# Mutating a nanobody against an archaeal PepSY domain protein

The target is a PepSY domain-containing protein, or possibly one domain of it, from a Candidatus Bathyarchaeota archaeon.

Target sequence: MTRVIWGRYEQAYEAIHNAILSSITSAPEGKRITRIELEWNADKSLKTLKAFENDELLFTLNFAWNPDGTLKTISRTE

Starting nanobody: DVQLVESGGGLVQPGGSLRLSCAASGRTSGIKAMGWFRQAPGKEREFVVAISRGGNTNDAVSLEGRFTISRDNAKNTVYLQINSLRPEDTAVYYCASTDFTIRGGPLLAAFFQYWGQGTLVTVSS

Structure prediction before any mutation:
């Protein structure tokens, strides 16, 4: 039986949760996060998380997914 | 820091209703949203409902509107009204708060900085 498709990030939940939490707690020195914005792919998988201080983008988490719906990579760009 | 204290859990019969309370204290002026999560035995912590500082609410679609959040700003307290209780609603219910604005998607536990100790709701016949 194939896995439930709407559970994609539930299956990777711990890794995504830890990556988000680690990134939130390690904001760039002298900066503080005031806003988080999520963007989703058309298939409802998570595409990006962007963290801002007001209007300043502090970092982006980028989520890449394998064709079978499993999480491939999480990378941070600043 | 923010301290959150839940109350109102207990044993209820299927079809019943229950109201949970969460009182916030400490550095409450920075709170951007408060909400409720739940965790049933052997399952991951699940988003239930949240209310933003501006009063907008966001609830989990799968809960069919049976869970309603409200806020009393004078008391720094949010309430969770649970209607038409079912055995699968049995869980520890957690209050949580965040100092971030979150836009564009469902609320994840990772976005919440402060958590209560939880209050148990048991639904049995």
């Amino acid at each position: 039986m194939t896995r439930v498709i709407w559970g994609r990030y539930e299956q990777a939940y711990e890794a995504i949760h830890n990556a988000i939490l680690s990134s939130i707690t390690s904001a760039p020195e002298g900066k503080r996060i005031t806003r988080i914005e999520l963007e989703w792919n058309a298939d409802k998988s998570l595409k990006t998380l962007k963290a801002f201080e007001n209007d300043e983008l502090l970092f982006t988490l980028n989520f890449a997914w394998n064709p079978d719906g499993t999480l491939k990579t999480i990378s941070r760009t600043e | 820091d923010v301290q959150l204290v839940e109350s109102g859990g207990g044993l209820v019969q299927p079809g019943g209703s229950l109201r949970l309370s969460c009182a916030a204290s400490g550095r409450t002026s920075g709170i951007k949203a408060m909400g409720w999560f739940r965790q049933a035995p052997g399952k991951e912590r699940e988003f239930v409902v949240a209310i933003s500082r501006g009063g907008n609410t966001n609830d989990a679609v799968s809960l069919e509107g049976r869970f309603t959040i409200s806020r009393d700003n004078a008391k720094n307290t949010v309430y969770l009204q649970i209607n038409s209780l079912r055995p699968e609603d049995t869980a520890v219910y957690y209050c949580a708060s965040t100092d971030f604005t979150i836009r564009g998607g469902p609320l994840l536990a990772a976005f919440f900085q402060y958590w209560g100790q939880g209050t148990l709701v048991t639904v049995s016949s």

Numbering runs sequentially along each chain, with no antibody scheme. The starting site combines a target helix carrying His17, Ile20 and Ile24 with a strand running from Thr34 to Trp40. The nanobody's CDR3 loop pairs with that strand through the backbone of Thr101 and Arg103, while its Phe100, Ala110 and Phe111 lie against the helix.

All the structures and outcomes here are computed predictions, unverified by measurement.

## 1. Position 108

With tyrosine in place of Leu108, the nanobody is predicted to engage the target less well than the starting design does. The leucine only grazes the target's Ile20, yet the variant has no reliable modelled pose. A bulky ring with a hydroxyl may fit poorly beside this hydrophobic part of the helix.

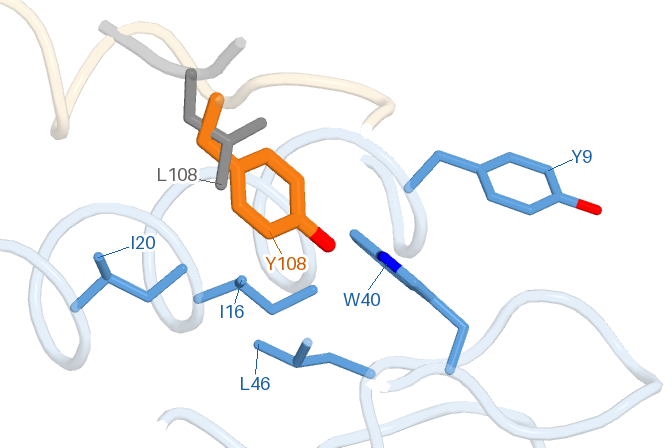
Tyrosine in place of Leu108 near the target's Tyr9, Ile20 and Trp40, with the old side chain gray, the new one orange and target residues blue. Throughout, dashed lines are the polar contacts of just the one model drawn; some don't hold up in repeat predictions, and the text doesn't count them.

## 2. Position 99

Serine in place of Asp99 has essentially no predicted effect on binding. The aspartate makes no consistent target contact, and the serine just brushes the target's Thr34, so the charge seems to matter little. Asp99 stays.

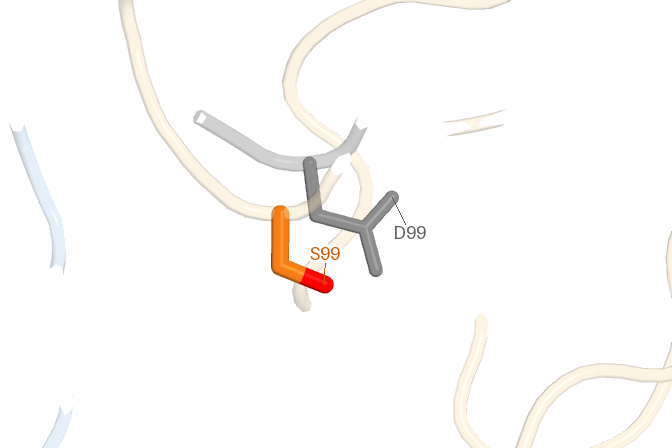
Serine in place of Asp99, with no target residue close enough to be drawn.

## 3. Positions 102, 104 and 109

With methionine in place of Ile102, histidine in place of Gly104 and valine in place of Ala109, predicted affinity falls far below that of the best design so far. No dependable pose emerges.

Originally, Ile102 and Ala109 lightly touch the target's Ile36 and His17, respectively, and the Gly104 backbone hydrogen-bonds to its Trp40. Glycine allows backbone angles that other residues resist, making its loss a plausible culprit, but the three mutations cannot be separated.

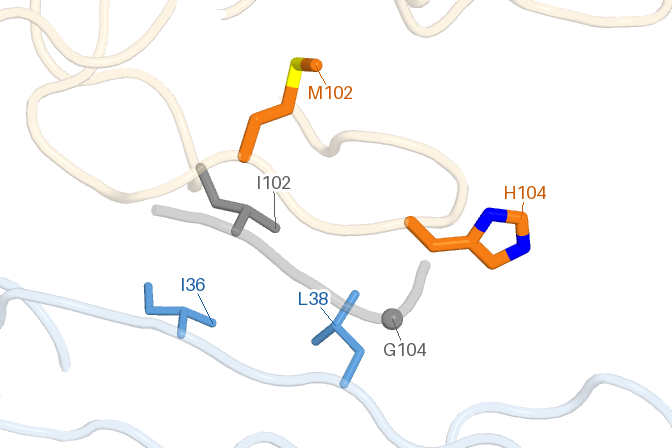
Histidine in place of Gly104 and methionine in place of Ile102, laid onto the earlier pose near the target's Ile36 and Leu38.

## 4. Positions 104, 105 and 108

For tyrosine in place of Gly104, asparagine in place of Gly105 and arginine in place of Leu108, the predicted binding outcome is a large loss. The variant cannot be placed with confidence.

It removes both the glycine that bonds to the target's Trp40 and the one that skims Leu38 and Trp40. It also puts a charge where leucine sat near the target's Ile20. Either a stiffer loop or a poorly accommodated charge could be responsible.

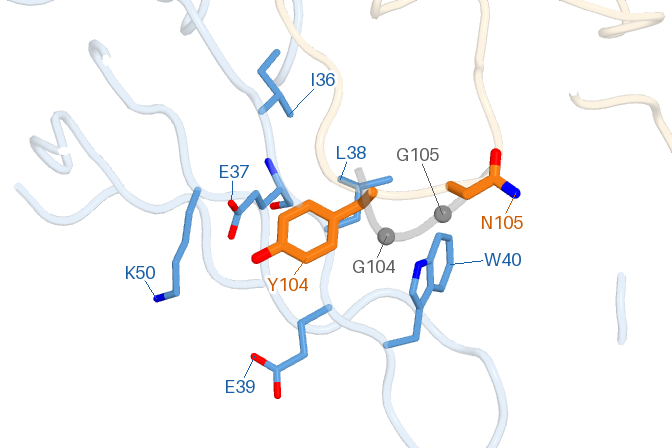
Tyrosine in place of Gly104 and asparagine in place of Gly105, laid onto the earlier pose beside the target's Glu37, Leu38 and Trp40.

## 5. Positions 101, 105 and 106

With serine in place of Thr101, histidine in place of Gly105 and alanine in place of Pro106, the target is expected to be engaged far less well than by the best design so far. The pose becomes uncertain.

Thr101 forms backbone hydrogen bonds with the target's Thr34 and Ile36, while Gly105 and Pro106 sit by its Trp40. Serine favors a strand less than threonine does, and the other two mutations may reshape the loop. None can be singled out.

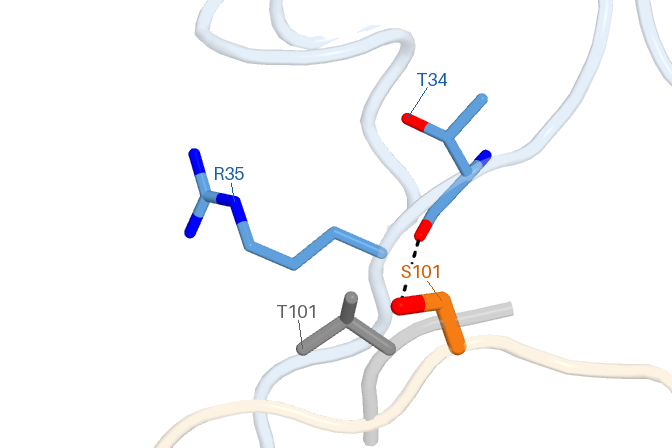
Serine in place of Thr101 beside the target's Thr34 and Arg35.

## 6. Position 108

Threonine in place of Leu108 has a strongly unfavorable predicted effect on binding, leaving no trustworthy pose. Both a larger and a smaller replacement now fare poorly on their own, which the leucine's faint contact with the target's Ile20 does not explain. Its shape and purely hydrophobic character may help organize CDR3.

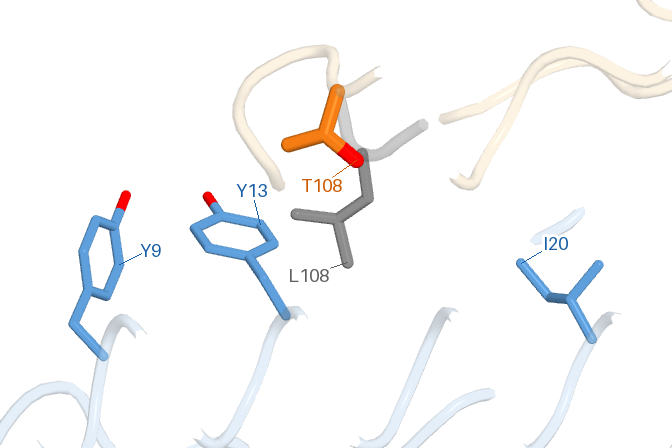
Threonine in place of Leu108 near the target's Tyr9, Tyr13 and Ile20.

## 7. Position 110

With isoleucine in place of Ala110, predicted affinity stays about level with the best design so far. Both side chains rest against the target's His17 and Ile20, but the backbone hydrogen bond to His17 disappears. Extra hydrophobic surface may offset that loss. Ala110 is kept.

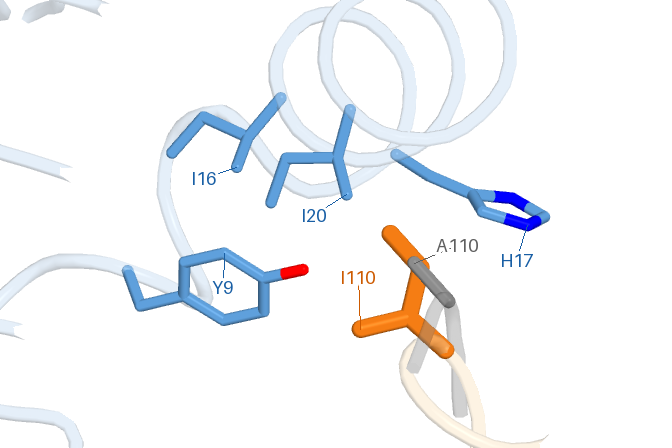
Isoleucine in place of Ala110 beside the target's His17 and Ile20.

## 8. Position 103

The predicted binding outcome for tyrosine in place of Arg103 is a wash. Arginine forms a salt bridge with the target's Glu37 but also sits close to its positively charged Arg35, so tyrosine probably removes an attraction and a repulsion together. It still lies across both residues and preserves the backbone hydrogen bonds to the target's Ile36 and Leu38. Arg103 stays.

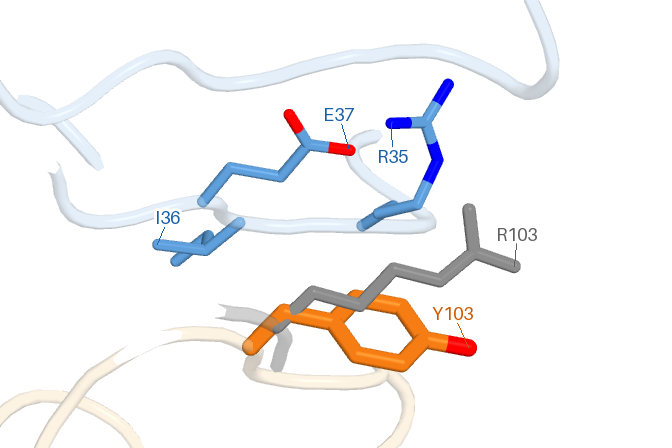
Tyrosine in place of Arg103 beside the target's Arg35, Ile36 and Glu37.

## 9. Position 101

With glutamate in place of Thr101, the nanobody is predicted to engage the target better than the best design so far. Like threonine, it bonds through its backbone to the target's Thr34 and Ile36 and leans on Arg35. The binder's neighboring Ile102 now settles against Ile36 too.

A negative charge near Arg35 could help, although no salt bridge appears in the model. Glu101 is carried forward.

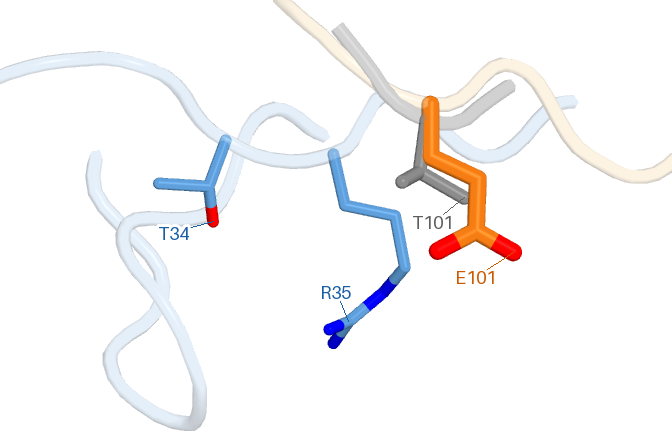
Glutamate in place of Thr101 beside the target's Thr34 and Arg35.

## 10. Position 111

Leucine in place of Phe111 has a favorable predicted effect on binding. The ring reaches the target's Ile20, Ile36, Leu38 and Leu49, whereas leucine keeps just Ile36 and Leu38. The binder's Ile102 and Ala110 also lose their packing against the target's Ile36 and Leu21, respectively.

These contacts do not explain the gain, though a smaller side chain might let the loop sit more comfortably. Leu111 joins Glu101 in the best design so far.

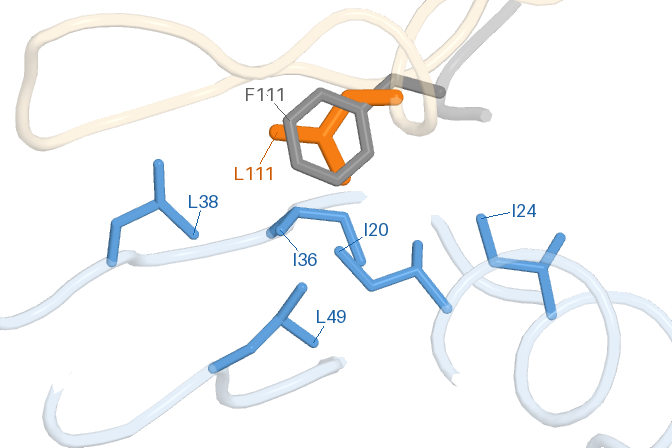
Leucine in place of Phe111 among the target's Ile20, Ile36, Leu38 and Leu49.

## 11. Position 110

With leucine in place of Ala110, predicted affinity drops sharply from the best design so far. The target's His17 and Ile20 remain in contact, but the pose shifts.

Size alone is an unlikely explanation, since isoleucine was tolerated. Leucine's different branching may push the loop aside, or the mutations adopted since then may leave less room. Ala110 remains.

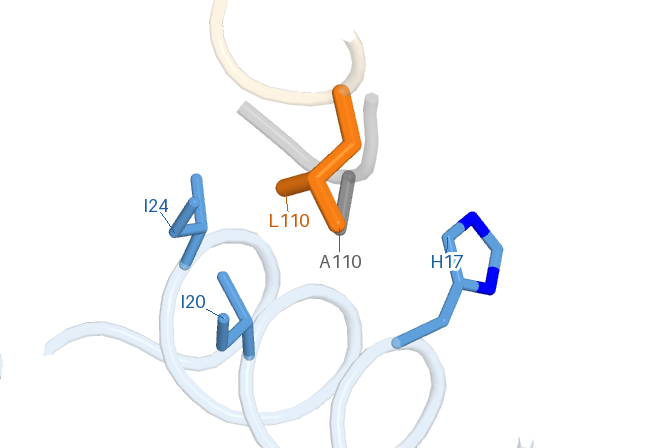
Leucine in place of Ala110 near the target's His17, Ile20 and Ile24.

## 12. Positions 100, 103 and 106

For lysine in place of Phe100, methionine in place of Arg103 and aspartate in place of Pro106, the computed binding outcome is a heavy loss, with no convincing pose.

Phe100 covers the target's Ile24, Ile33 and Ile36, and Pro106 rests on its Trp40, so two charges land where nonpolar contacts were. That seems a likelier cause than losing the Arg103 salt bridge, which proved dispensable with tyrosine, but no mutation is isolated here.

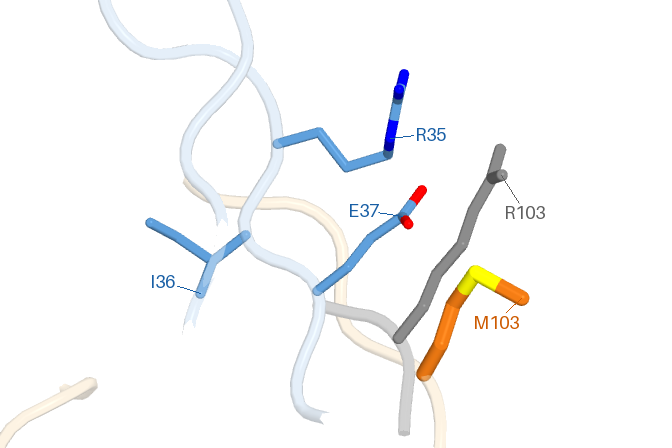
Methionine in place of Arg103, laid onto the earlier pose beside the target's Arg35, Ile36 and Glu37.

## 13. Positions 106, 107 and 109

With isoleucine in place of Pro106, methionine in place of Leu107 and serine in place of Ala109, the target is expected to be engaged better than by the best design so far.

Position 106 trades its packing against the target's Trp40 for a light touch on Val4, and position 107 loses its slight contact with Leu38. Where Ala109 only brushed the target's Tyr13 and His17, serine hydrogen-bonds to Tyr13. The new bond may contribute, as may freeing the backbone from proline. The credit belongs to the set, and all three are carried forward.

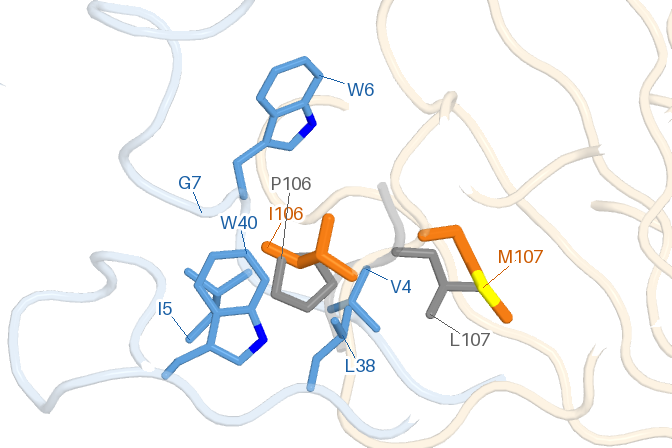
Isoleucine in place of Pro106 and methionine in place of Leu107 near the target's Val4, Leu38 and Trp40.

## 14. Position 100

Leucine in place of Phe100 has a neutral predicted effect on binding. It keeps contact with the target's Ile33, gives up Ile24 and Ile36, and picks up Thr34. A smaller hydrophobic side chain apparently serves about as well as the ring. Phe100 is retained.

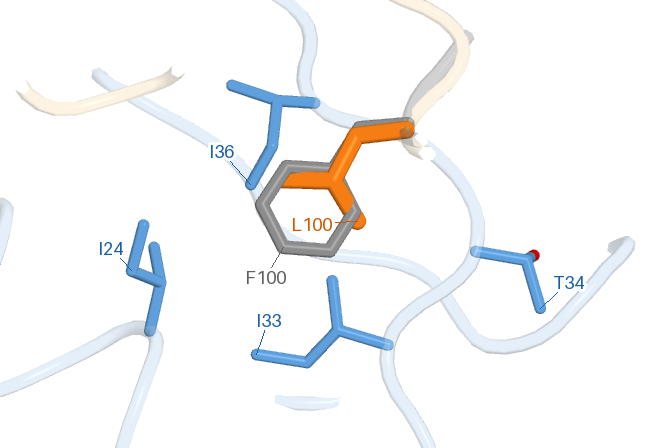
Leucine in place of Phe100 near the target's Ile24, Ile33, Thr34 and Ile36.

## 15. Position 103

With proline in place of Arg103, predicted affinity falls far below the best design so far, and the pose is no longer reliable. Arginine and tyrosine both pair through their backbone with the target's Ile36 and Leu38. Proline lacks the amide hydrogen needed for that pairing and tends to kink strands, which probably explains the difference.

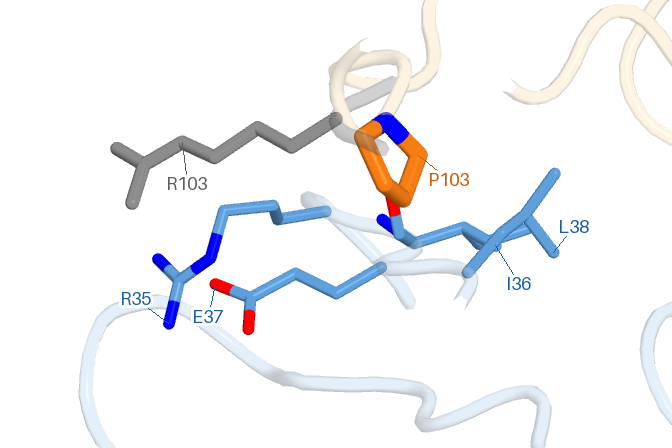
Proline in place of Arg103, laid onto the earlier pose along the target's Arg35 to Leu38.

## 16. Position 59

The predicted binding outcome for glycine in place of Asp59 is little change. In the best design so far, this CDR2 aspartate lies against the target's Met1 and Arg3, forms a salt bridge with Arg3, and makes backbone hydrogen bonds with Thr2 and Val4. Glycine holds none of these consistently, suggesting that they add little. Asp59 stays.

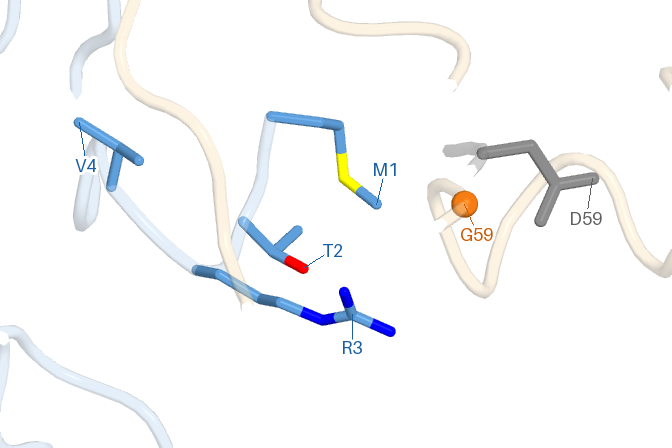
Glycine in place of Asp59 beside the target's Met1 to Val4.

## 17. Position 59

With threonine in place of Asp59, the target is predicted to be engaged about as well as by the best design so far. The contacts with the target's Met1 to Val4 again vanish, and this time the pose shifts. Together with the glycine result, this suggests a loose, secondary attachment. The mutation is not kept.

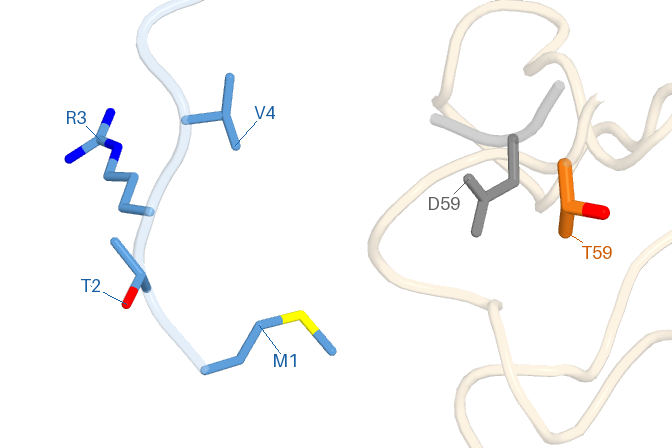
Threonine in place of Asp59 beside the target's Met1 to Val4.

## 18. Positions 102, 105 and 109

Leucine in place of Ile102, arginine in place of Gly105 and arginine in place of Ser109 together have an unfavorable predicted effect on binding.

Position 102 still only grazes the target's Ile36. Arg105 brushes its Trp40, where glycine had no consistent contact, and Arg109 rests on His17 instead of hydrogen-bonding to Tyr13. The binder's Leu111 gains packing against the target's Leu38, but Gly104 loses its bond to Trp40. The lost hydrogen bonds plausibly outweigh the new contacts, though no single mutation can be blamed.

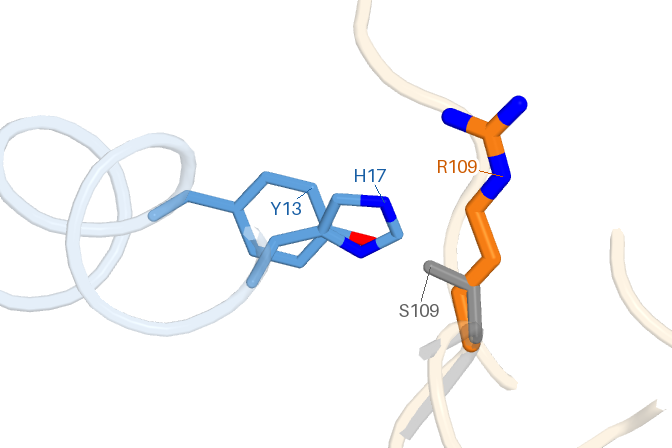
Arginine in place of Ser109 near the target's Tyr13 and His17.

## The best design overall

Variant 13 is the best design, carrying Glu101, Ile106, Met107, Ser109 and Leu111. It is predicted to bind far better than the starting nanobody, with a confidently modelled interface.

Final sequence: DVQLVESGGGLVQPGGSLRLSCAASGRTSGIKAMGWFRQAPGKEREFVVAISRGGNTNDAVSLEGRFTISRDNAKNTVYLQINSLRPEDTAVYYCASTDFEIRGGIMLSALFQYWGQGTLVTVSS

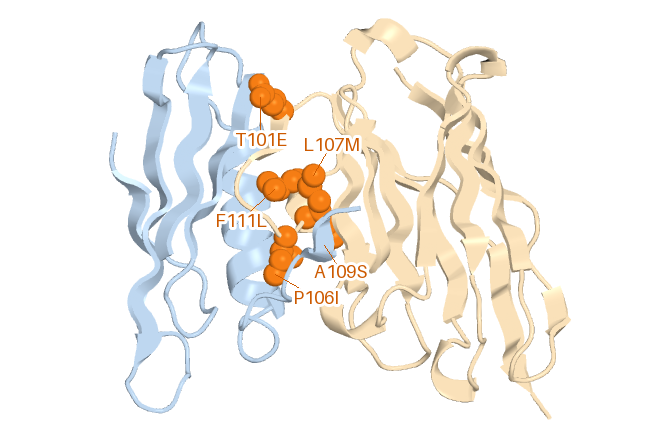
The whole final complex, with the target pale blue, the binder pale orange and side chains that differ from the start shown as orange spheres.

## What this target wants from a binder

Above all, the predictions favor a CDR3 that pairs with the target's Thr34 to Leu38 strand through binder positions 101 and 103. Glutamate is preferred to threonine at 101, beside the target's Arg35. Arginine or tyrosine serves at 103, but proline is best avoided. Gly104, which bonds to the target's Trp40, and Gly105 are safest left alone, although they were only mutated in combinations.

Next to that strand, the predictions favor well-fitted hydrophobic side chains: phenylalanine or leucine at binder position 100, leucine at 111 against the target's Ile36, and leucine at 108 against its Tyr9 and Leu38. Avoid tyrosine or threonine at 108. Alanine suits 110, facing the target's His17 and Ile20, while leucine there is disfavored. Ser109, bonded to the target's Tyr13, is favored as a package with Ile106 and Met107.

CDR2 and nearby framework residues also meet the target's N-terminus, but position 59 appears tolerant, as does 99 in CDR3. Extra contacts do not reliably improve predicted binding here, and keeping CDR3's shape and backbone pairing seems to count for more.